The starting design is a nanobody that sits against the strands and loops of its target, an RlpA-like protein double-psi beta-barrel domain-containing protein from Dikarya. The structures and binding effects described here, however plausible, are computed and not measured.

Target sequence: MFRSTIISTVLATTYFGTAAAFIGDATLFRPAIGACGAVSVDSDSVVALSPSQYANGTHCLQHILVHANGRTVDAIVVDLCPDCGSGSIALSPSAFFKLAPIDTGTGIIHVTWEFE

Starting nanobody: EVQLVESGGGLVQAGGSLRLFCAASGFTFSYFSMAWLRQAPGKRREWVADISFGGRTNYADSVKDRFTISRDNAKNTVSLQMNSLKPEDTAIYFCARALFSSHNLPLVEEEDYDYWGQGTQVTVSS

Modelled complex:
Amino acid sequence: MFRSTIISTVLATTYFGTAAAFIGDATLFRPAIGACGAVSVDSDSVVALSPSQYANGTHCLQHILVHANGRTVDAIVVDLCPDCGSGSIALSPSAFFKLAPIDTGTGIIHVTWEFE
Amino acid sequence: EVQLVESGGGLVQAGGSLRLFCAASGFTFSYFSMAWLRQAPGKRREWVADISFGGRTNYADSVKDRFTISRDNAKNTVSLQMNSLKPEDTAIYFCARALFSSHNLPLVEEEDYDYWGQGTQVTVSS
Repeated sequence: MFRSTIISTVLATTYFGTAAAFIGDATLFRPAIGACGAVSVDSDSVVALSPSQYANGTHCLQHILVHANGRTVDAIVVDLCPDCGSGSIALSPSAFFKLAPIDTGTGIIHVTWEFE
Repeated sequence: EVQLVESGGGLVQAGGSLRLFCAASGFTFSYFSMAWLRQAPGKRREWVADISFGGRTNYADSVKDRFTISRDNAKNTVSLQMNSLKPEDTAIYFCARALFSSHNLPLVEEEDYDYWGQGTQVTVSS
């Protein structure tokens, strides 16, 4: 019976899946008709990407995971943020306030994020 | 505490120019979209222009090509250059900080702004 050897081999391959994370700032934006062509509203969990990660719409309607303050939110790519530097994003109110501390008077939070 | 202080208002003849300034303090200015709004006597406050934190600008149709909004992130100021002034430009002009980024659309509603200055009077005589 070679049960233990096969299990160890399978577990070793899972760490291969570490995706590159992006680091930047997240600002708050009000969604509308986005660059991806969909209409979104404040209660939708959606994101606008910088030009470099927007990549001419190649990631439209893909999901990202956004991490800040020990919290995580899923957001759908719907728009371009032309003012965002590489790694920085704009979040809908639904997504932003799941990550933001109560005293969010700054209007910006530091985030990491990755494509799902 | 967030503070916005407008200056540069005054009396000017029709066809003249003024430059308004807004000094901002109490927040990280470079992170926010900023705007100018105005209120004529007996009218609702109306959006005039906004500028994103990255410098993208939007203008109301009534002021397009006559007014220029600009910002100086090193000095924490927003400016409004107003050229070819008309009597209908007579109003109190307010500097405002946006709650939202203006990267995707103009921020035309009062509810889009969370802090306001005291205003500066602009009077355009014929």

Residues are numbered sequentially along each chain, not by an antibody scheme, and belong to the nanobody unless assigned to the target. In CDR1, Tyr31 rests on target Ile108, and Phe32 on target Thr106 and Gly107. In CDR2, Ser52, Phe53 and Arg56 gather around target Asp83. CDR3 lays Leu99, Phe100 and Ser101 along the target stretch from Leu28 to Arg30, while His103 meets target Phe29, Cys81 and Pro82. Asn104 hydrogen-bonds to the backbone of target Arg30, and Asp112 pairs with its charge.

The first mutant changes arginine 56 to glutamate, and in prediction it looks like a step backward. Arginine lies against target Pro82 and forms a salt bridge with target Asp83, whereas the mutant cannot be placed reliably. Repulsion between two carboxylates is a reasonable inference. Arg56 stays.

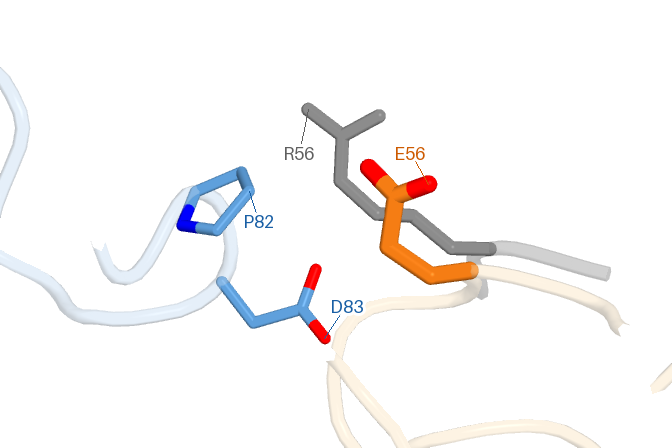
Arginine 56 to glutamate, with the old side chain in gray, the new one in orange, and target Pro82 and Asp83 in blue. The close-ups each come from a single predicted structure, whose polar contacts are dashed; some don't hold up in repeat predictions, and the text doesn't count them.

Changing glycine 54 to phenylalanine, leucine 99 to tyrosine and serine 101 to aspartate together is a predicted setback. Originally Gly54 grazes target Asp83, Leu99 leans on target Leu28, and Ser101 bonds to that leucine backbone to backbone. With no dependable structure for the mutant, the blame cannot be divided, and the starting design stands.

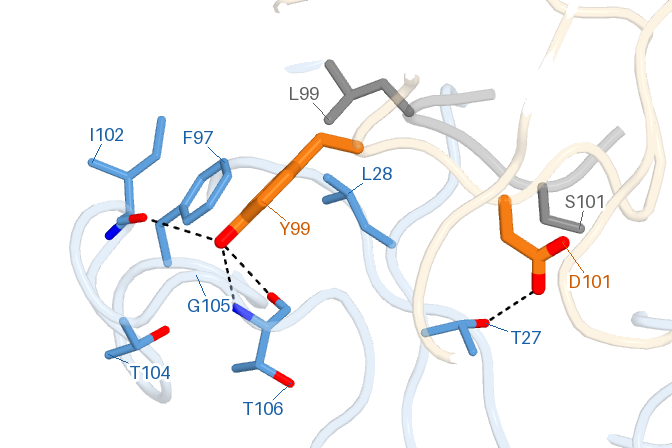
Leucine 99 to tyrosine and serine 101 to aspartate, with target Thr27, Leu28, Phe97 and Thr106.

For serine 101 to tyrosine, the computed binding outlook is positive. The backbone bond to target Leu28 survives, while the side chain reaches target Phe29, Cys81 and Asp83 and adds a hydrogen bond to the aspartate. His103 gives up target Phe29 and Cys81, and Asn104 loses its bond to target Arg30, but the larger side chain appears to repay these losses. This becomes the best design so far.

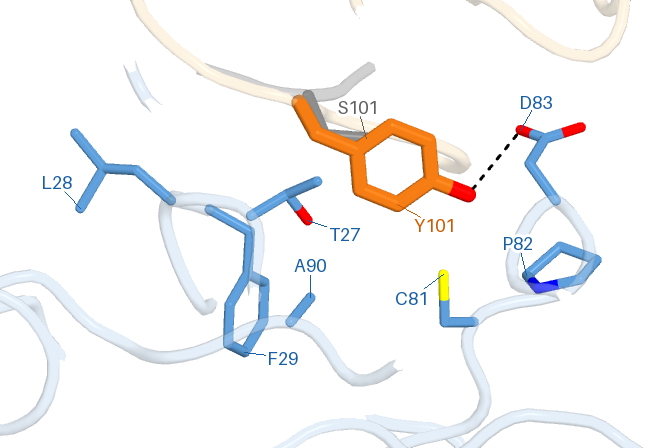
Serine 101 to tyrosine, among target Leu28, Phe29, Cys81 and Asp83.

The expectation is that tyrosine 31 to lysine greatly strengthens binding. Tyrosine rests on target Ile108, whereas lysine makes a salt bridge with target Asp25. Phe32 takes up contact with the isoleucine, and Leu105 eases away from target Ala32. The gain probably comes from adding a charge pair while keeping the hydrophobic spot covered. Lys31 is carried forward with Tyr101.

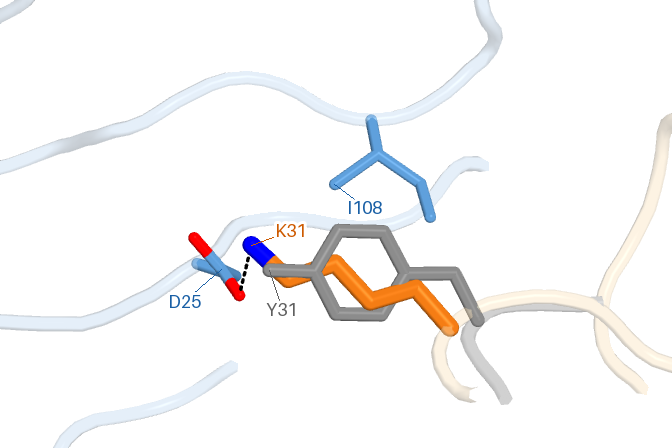
Tyrosine 31 to lysine, beside target Asp25 and Ile108.

With histidine 103 to tyrosine, modelled binding holds about level. Both rings lie on target Pro82, but the histidine's hydrogen bond to the backbone of target Leu80 disappears. The tyrosine finds no new partner, perhaps because Tyr101 already occupies the surface by target Phe29 and Cys81. The mutation is not kept.

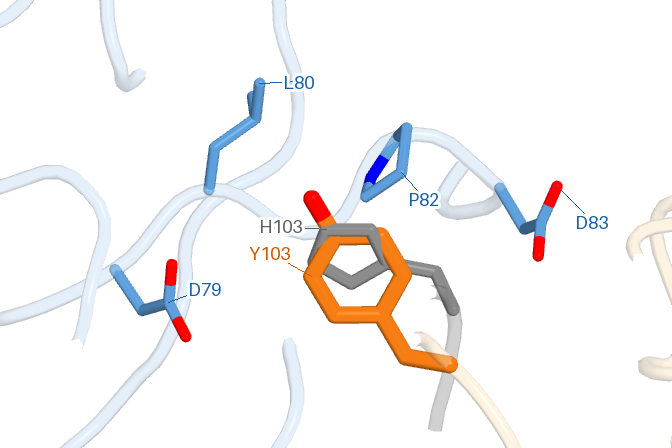
Histidine 103 to tyrosine, near target Asp79, Leu80, Pro82 and Asp83.

Phenylalanine 53 to serine is, by prediction, a severe impairment. The ring covers target Asp83 and Cys84, while serine scarcely reaches the aspartate. Tyr101 also loses touch with target Thr27, and a new bond from the Gly54 backbone to target Asp83 does not compensate. The position seems to need a side chain large enough to reach this loop, and Phe53 stays.

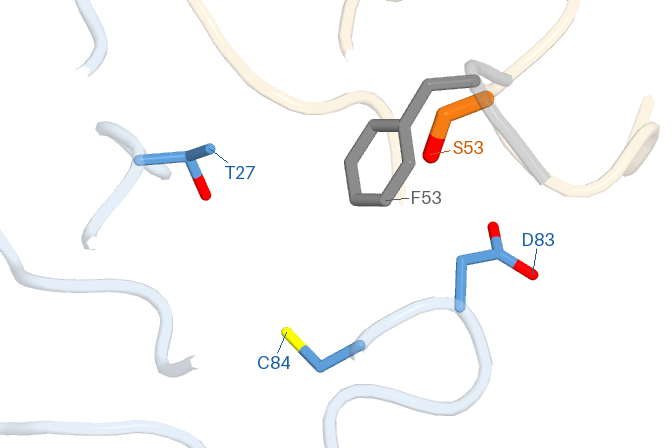
Phenylalanine 53 to serine, with target Thr27, Asp83 and Cys84.

The mutant combining lysine 31 to histidine, phenylalanine 53 to tyrosine and aspartate 112 to glutamine looks like a long step backward in prediction. His31 bonds to the backbone of target Thr106 and rests on target Ile108, but the salt bridge to target Asp25 is gone. Gln112 only brushes target Arg30, and Tyr53 keeps target Asp83 without Cys84. Losing two salt bridges is the likeliest cause, though the mutations are not separated here. None is retained.

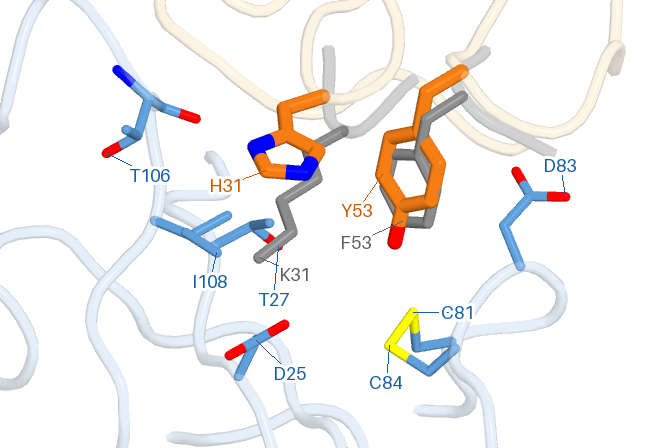
Phenylalanine 53 to tyrosine and lysine 31 to histidine, with target Asp25, Asp83, Cys84, Thr106 and Ile108.

Changing phenylalanine 100 to tyrosine, leucine 105 to alanine and valine 108 to threonine is predicted to be a wash. Tyr100 keeps the ring's seat on target Leu28, Phe29 and Arg30 and adds a hydrogen bond to the arginine. Ala105 drops a glancing contact with target Ala32, and neither residue at nanobody position 108 has a lasting partner on the target. The effects may be small or may cancel, and the best design so far is unchanged.

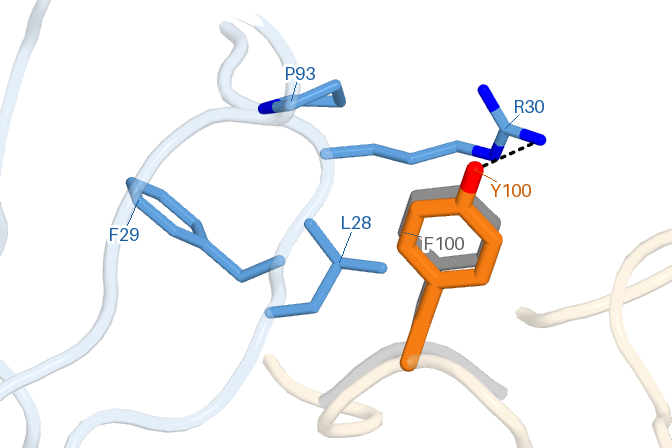
Phenylalanine 100 to tyrosine, with target Leu28, Phe29, Arg30 and Pro93.

For arginine 56 to isoleucine, the computed outlook is neutral. Isoleucine still lies against target Pro82 and Asp83 but cannot form the salt bridge. This suggests that the positive charge is dispensable, and that the earlier trouble with glutamate lies in introducing a negative one. Arg56 remains.

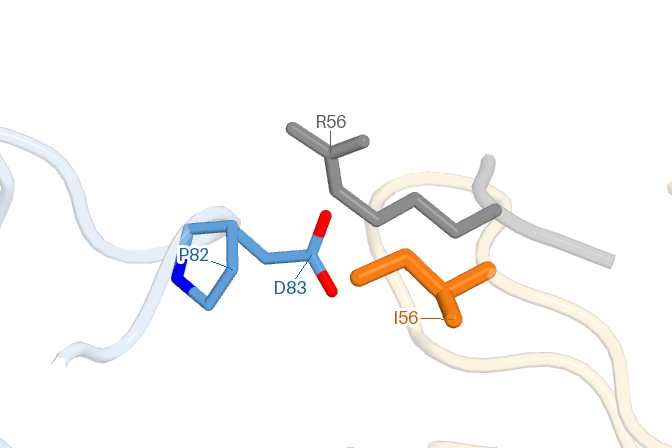
Arginine 56 to isoleucine, beside target Pro82 and Asp83.

Together, phenylalanine 32 to histidine, serine 52 to arginine and tyrosine 101 to glutamine are expected to weaken binding sharply. His32 keeps target Ile108 but loses Thr106. Arg52 touches target Asp83 without serine's hydrogen bond, and Arg56 withdraws from that aspartate. Gln101 retains target Thr27 and the backbone bond to Leu28, but surrenders target Phe29, Cys81 and Asp83. Although Asn104 gains a bond to target Asp79, the combined loss of packing and hydrogen bonds plausibly dominates. All three mutations are dropped.

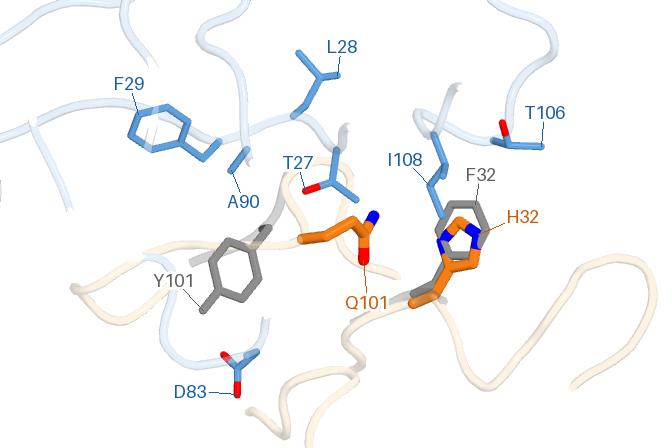
Tyrosine 101 to glutamine and phenylalanine 32 to histidine, with target Thr27, Leu28, Phe29, Asp83, Thr106 and Ile108.

With tyrosine 101 to serine, histidine 103 to phenylalanine and leucine 105 to valine, modelled binding improves. Ser101 keeps only the backbone bond to target Leu28. Phe103 lacks histidine's bond to target Leu80 but spreads over target Phe29, Ala48, Cys81, Pro82 and Ala90. Asn104 recovers its bond to the backbone of target Arg30, and Val105 skims target Arg30 and Ala32.

Positions 101 and 103 appear to compete for one nonpolar patch, which a phenyl ring at 103 may fill better when its neighbor is small. The credit nevertheless belongs to the combination, and all three mutations join Lys31 in the best design so far.

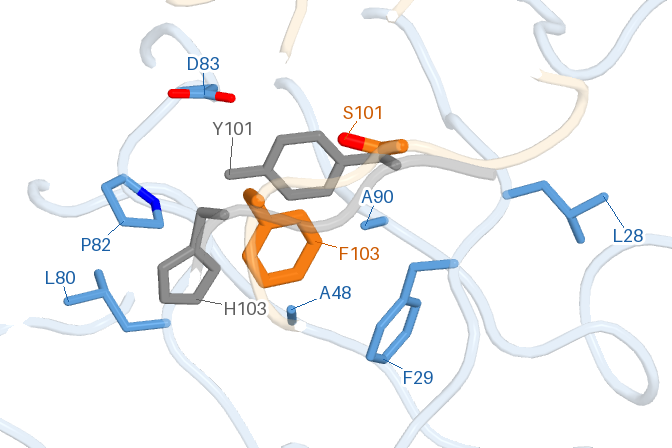
Tyrosine 101 to serine and histidine 103 to phenylalanine, among target Leu28, Phe29, Ala48, Pro82 and Ala90.

Glycine 54 to glutamate, arginine 97 to leucine and asparagine 104 to glutamate amount to a severe predicted impairment. Beforehand, Gly54 sits at the edge of target Asp83, while Arg97 and Asn104 bond to the backbones of target Gly105 and Arg30, respectively. The mutant has no trustworthy placement. Added negative charge near target Asp79 and Asp83 could be responsible, as could loss of those bonds. The set is discarded.

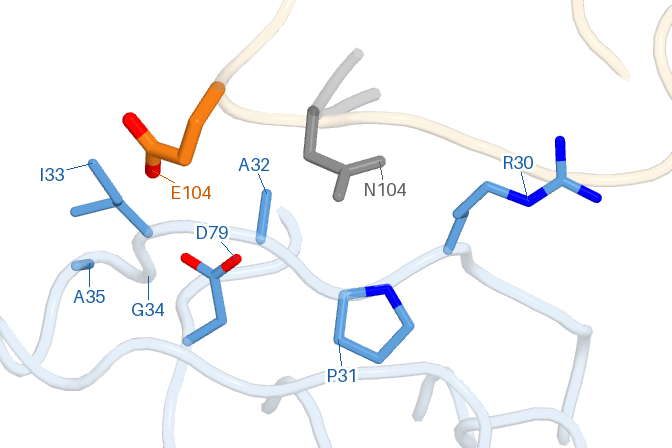
Asparagine 104 to glutamate, with the target loop from Arg30 to Ala35 and target Asp79.

The mutant returning lysine 31 to tyrosine looks like a large step backward in the computed ranking. Either residue touches target Ile108, but only lysine pairs with target Asp25, and with tyrosine Leu99 also slips from target Leu28. The exchange has now been made in both directions, in different backgrounds, and both results point to the salt bridge. Lys31 stays.

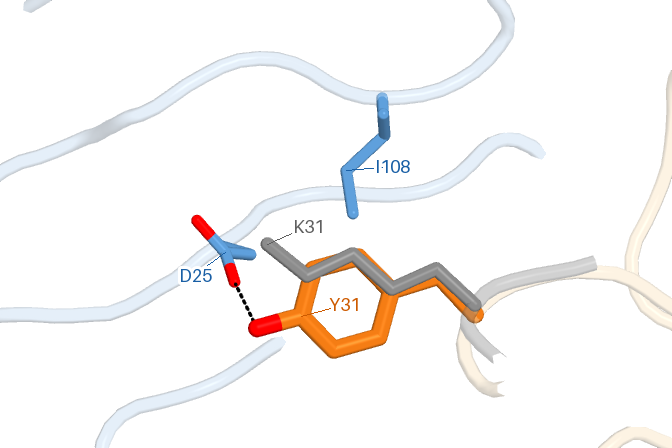
Lysine 31 to tyrosine, beside target Asp25 and Ile108.

Arginine 56 to histidine is likely a wash for predicted binding. In this background arginine only rests on target Pro82, and histidine makes no persistent contact. Elsewhere Ser101 gains a hydrogen bond to target Thr27, and Lys31 leaves target Ile108. As with isoleucine, little seems to depend on the arginine, but it is left in place.

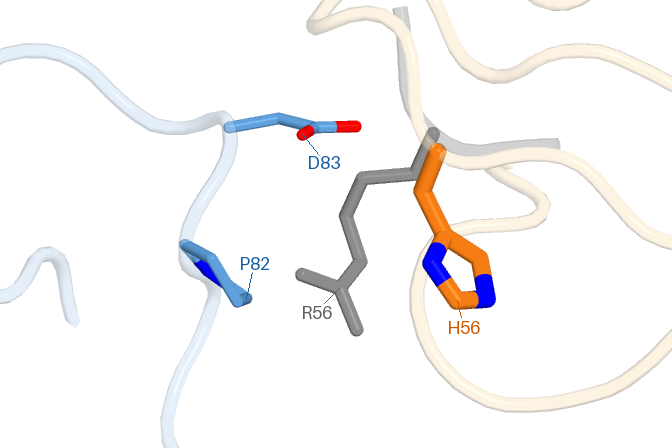
Arginine 56 to histidine, with target Pro82 and Asp83.

For aspartate 114 to histidine, the modelled binding outlook is negative. Aspartate makes only fleeting contact with target Gly105, and histidine has no stable partner on the target. So small a change in contacts does not explain the result. Asp114 is retained.

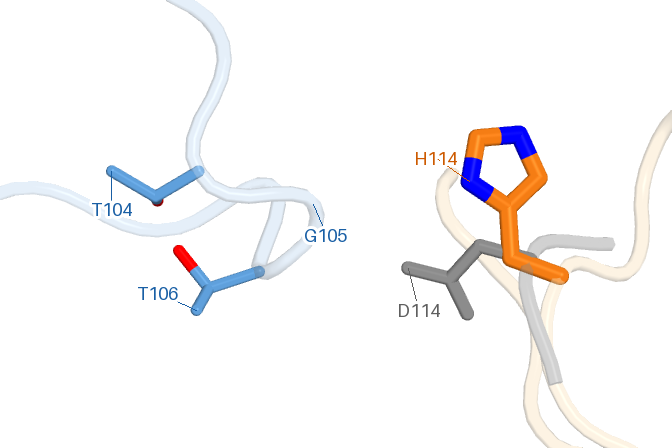
Aspartate 114 to histidine, near target Thr104, Gly105 and Thr106.

The expectation is that aspartate 112 to lysine greatly weakens binding. Aspartate forms a salt bridge with target Arg30, whereas lysine lies against the same arginine and brings two positive charges together. Leu99 also loses its contact with target Leu28. Turning attraction into repulsion is the natural explanation, consistent with the poor showing of the mutant that included Gln112. Asp112 stays.

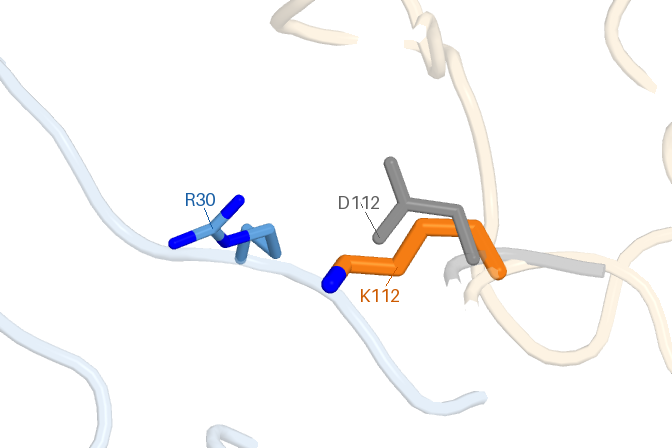
Aspartate 112 to lysine, beside target Arg30.

With glycine 54 to asparagine, computed binding worsens. Glycine hardly meets target Asp83, while asparagine presses against it and hydrogen-bonds to both its side chain and its backbone. Ser101 also gains a bond to target Thr27. These added contacts do not account for the decline. The loop may need glycine's conformational freedom, or the polar groups may pay too much to shed water. Gly54 is kept.

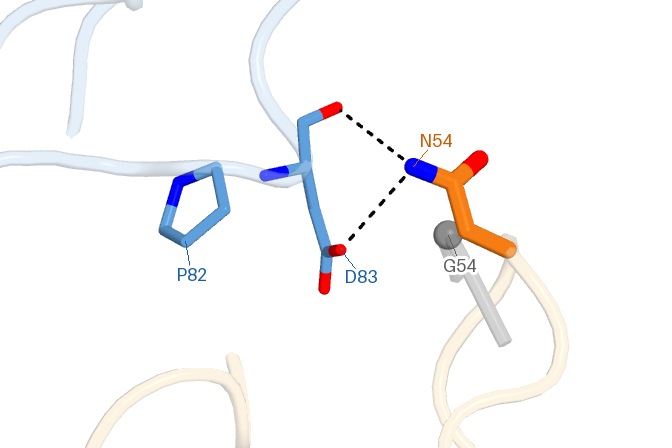
Glycine 54 to asparagine, near target Pro82 and Asp83.

Phenylalanine 53 to lysine is, by prediction, a probable wash. Both side chains lie against target Asp83, with no salt bridge appearing for lysine, and Ser101 picks up hydrogen bonds to target Thr27 and the backbone of target Leu28. Set beside the serine result, this suggests that reach matters more here than aromatic character. The mutation is not adopted.

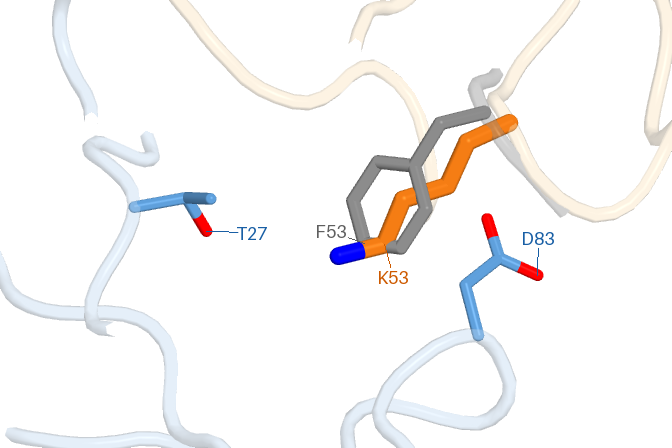
Phenylalanine 53 to lysine, with target Thr27 and Asp83.

The best design overall differs from the start by tyrosine 31 to lysine, histidine 103 to phenylalanine and leucine 105 to valine, with serine restored at 101. It ranks far above the starting design in prediction, and its interface is modelled with confidence.

Final nanobody: EVQLVESGGGLVQAGGSLRLFCAASGFTFSKFSMAWLRQAPGKRREWVADISFGGRTNYADSVKDRFTISRDNAKNTVSLQMNSLKPEDTAIYFCARALFSSFNVPLVEEEDYDYWGQGTQVTVSS

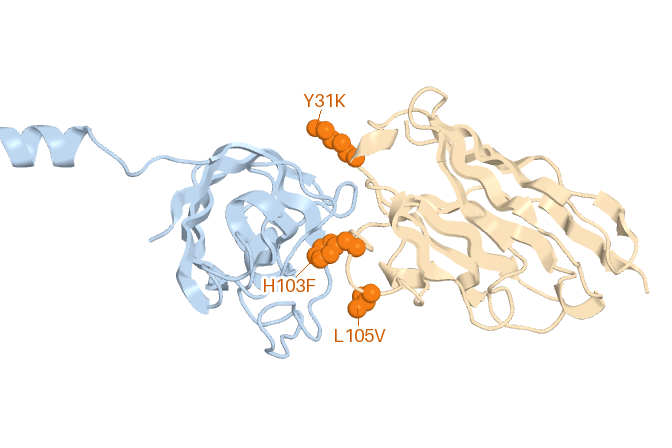
The whole final complex, with the target in pale blue, the nanobody in pale orange, and the side chains of Lys31, Phe103 and Val105 as orange spheres.

The predictions favor a binder that answers two target charges, with lysine at 31 for target Asp25 and aspartate at 112 for target Arg30. They also favor CDR3 lying along target Leu28 and Phe29, with hydrophobic Leu99, an aromatic ring at 100, a backbone hydrogen bond from 101, and Asn104 bonding to the backbone of target Arg30. The nonpolar patch around target Phe29 and Cys81 suits an aromatic side chain, best supplied in this series by Phe103 in combination with Ser101 and Val105.

Near target Asp83, the preferred arrangement has serine at 52, a large side chain such as phenylalanine or lysine at 53, and glycine at 54, while position 56 tolerates arginine, isoleucine or histidine. The changes to avoid, on these predictions, are like charges facing target Arg30 or Asp83, loss of the lysine at 31, a short side chain at 53, and histidine at 114. Extra hydrogen bonds alone are no assurance of better predicted binding.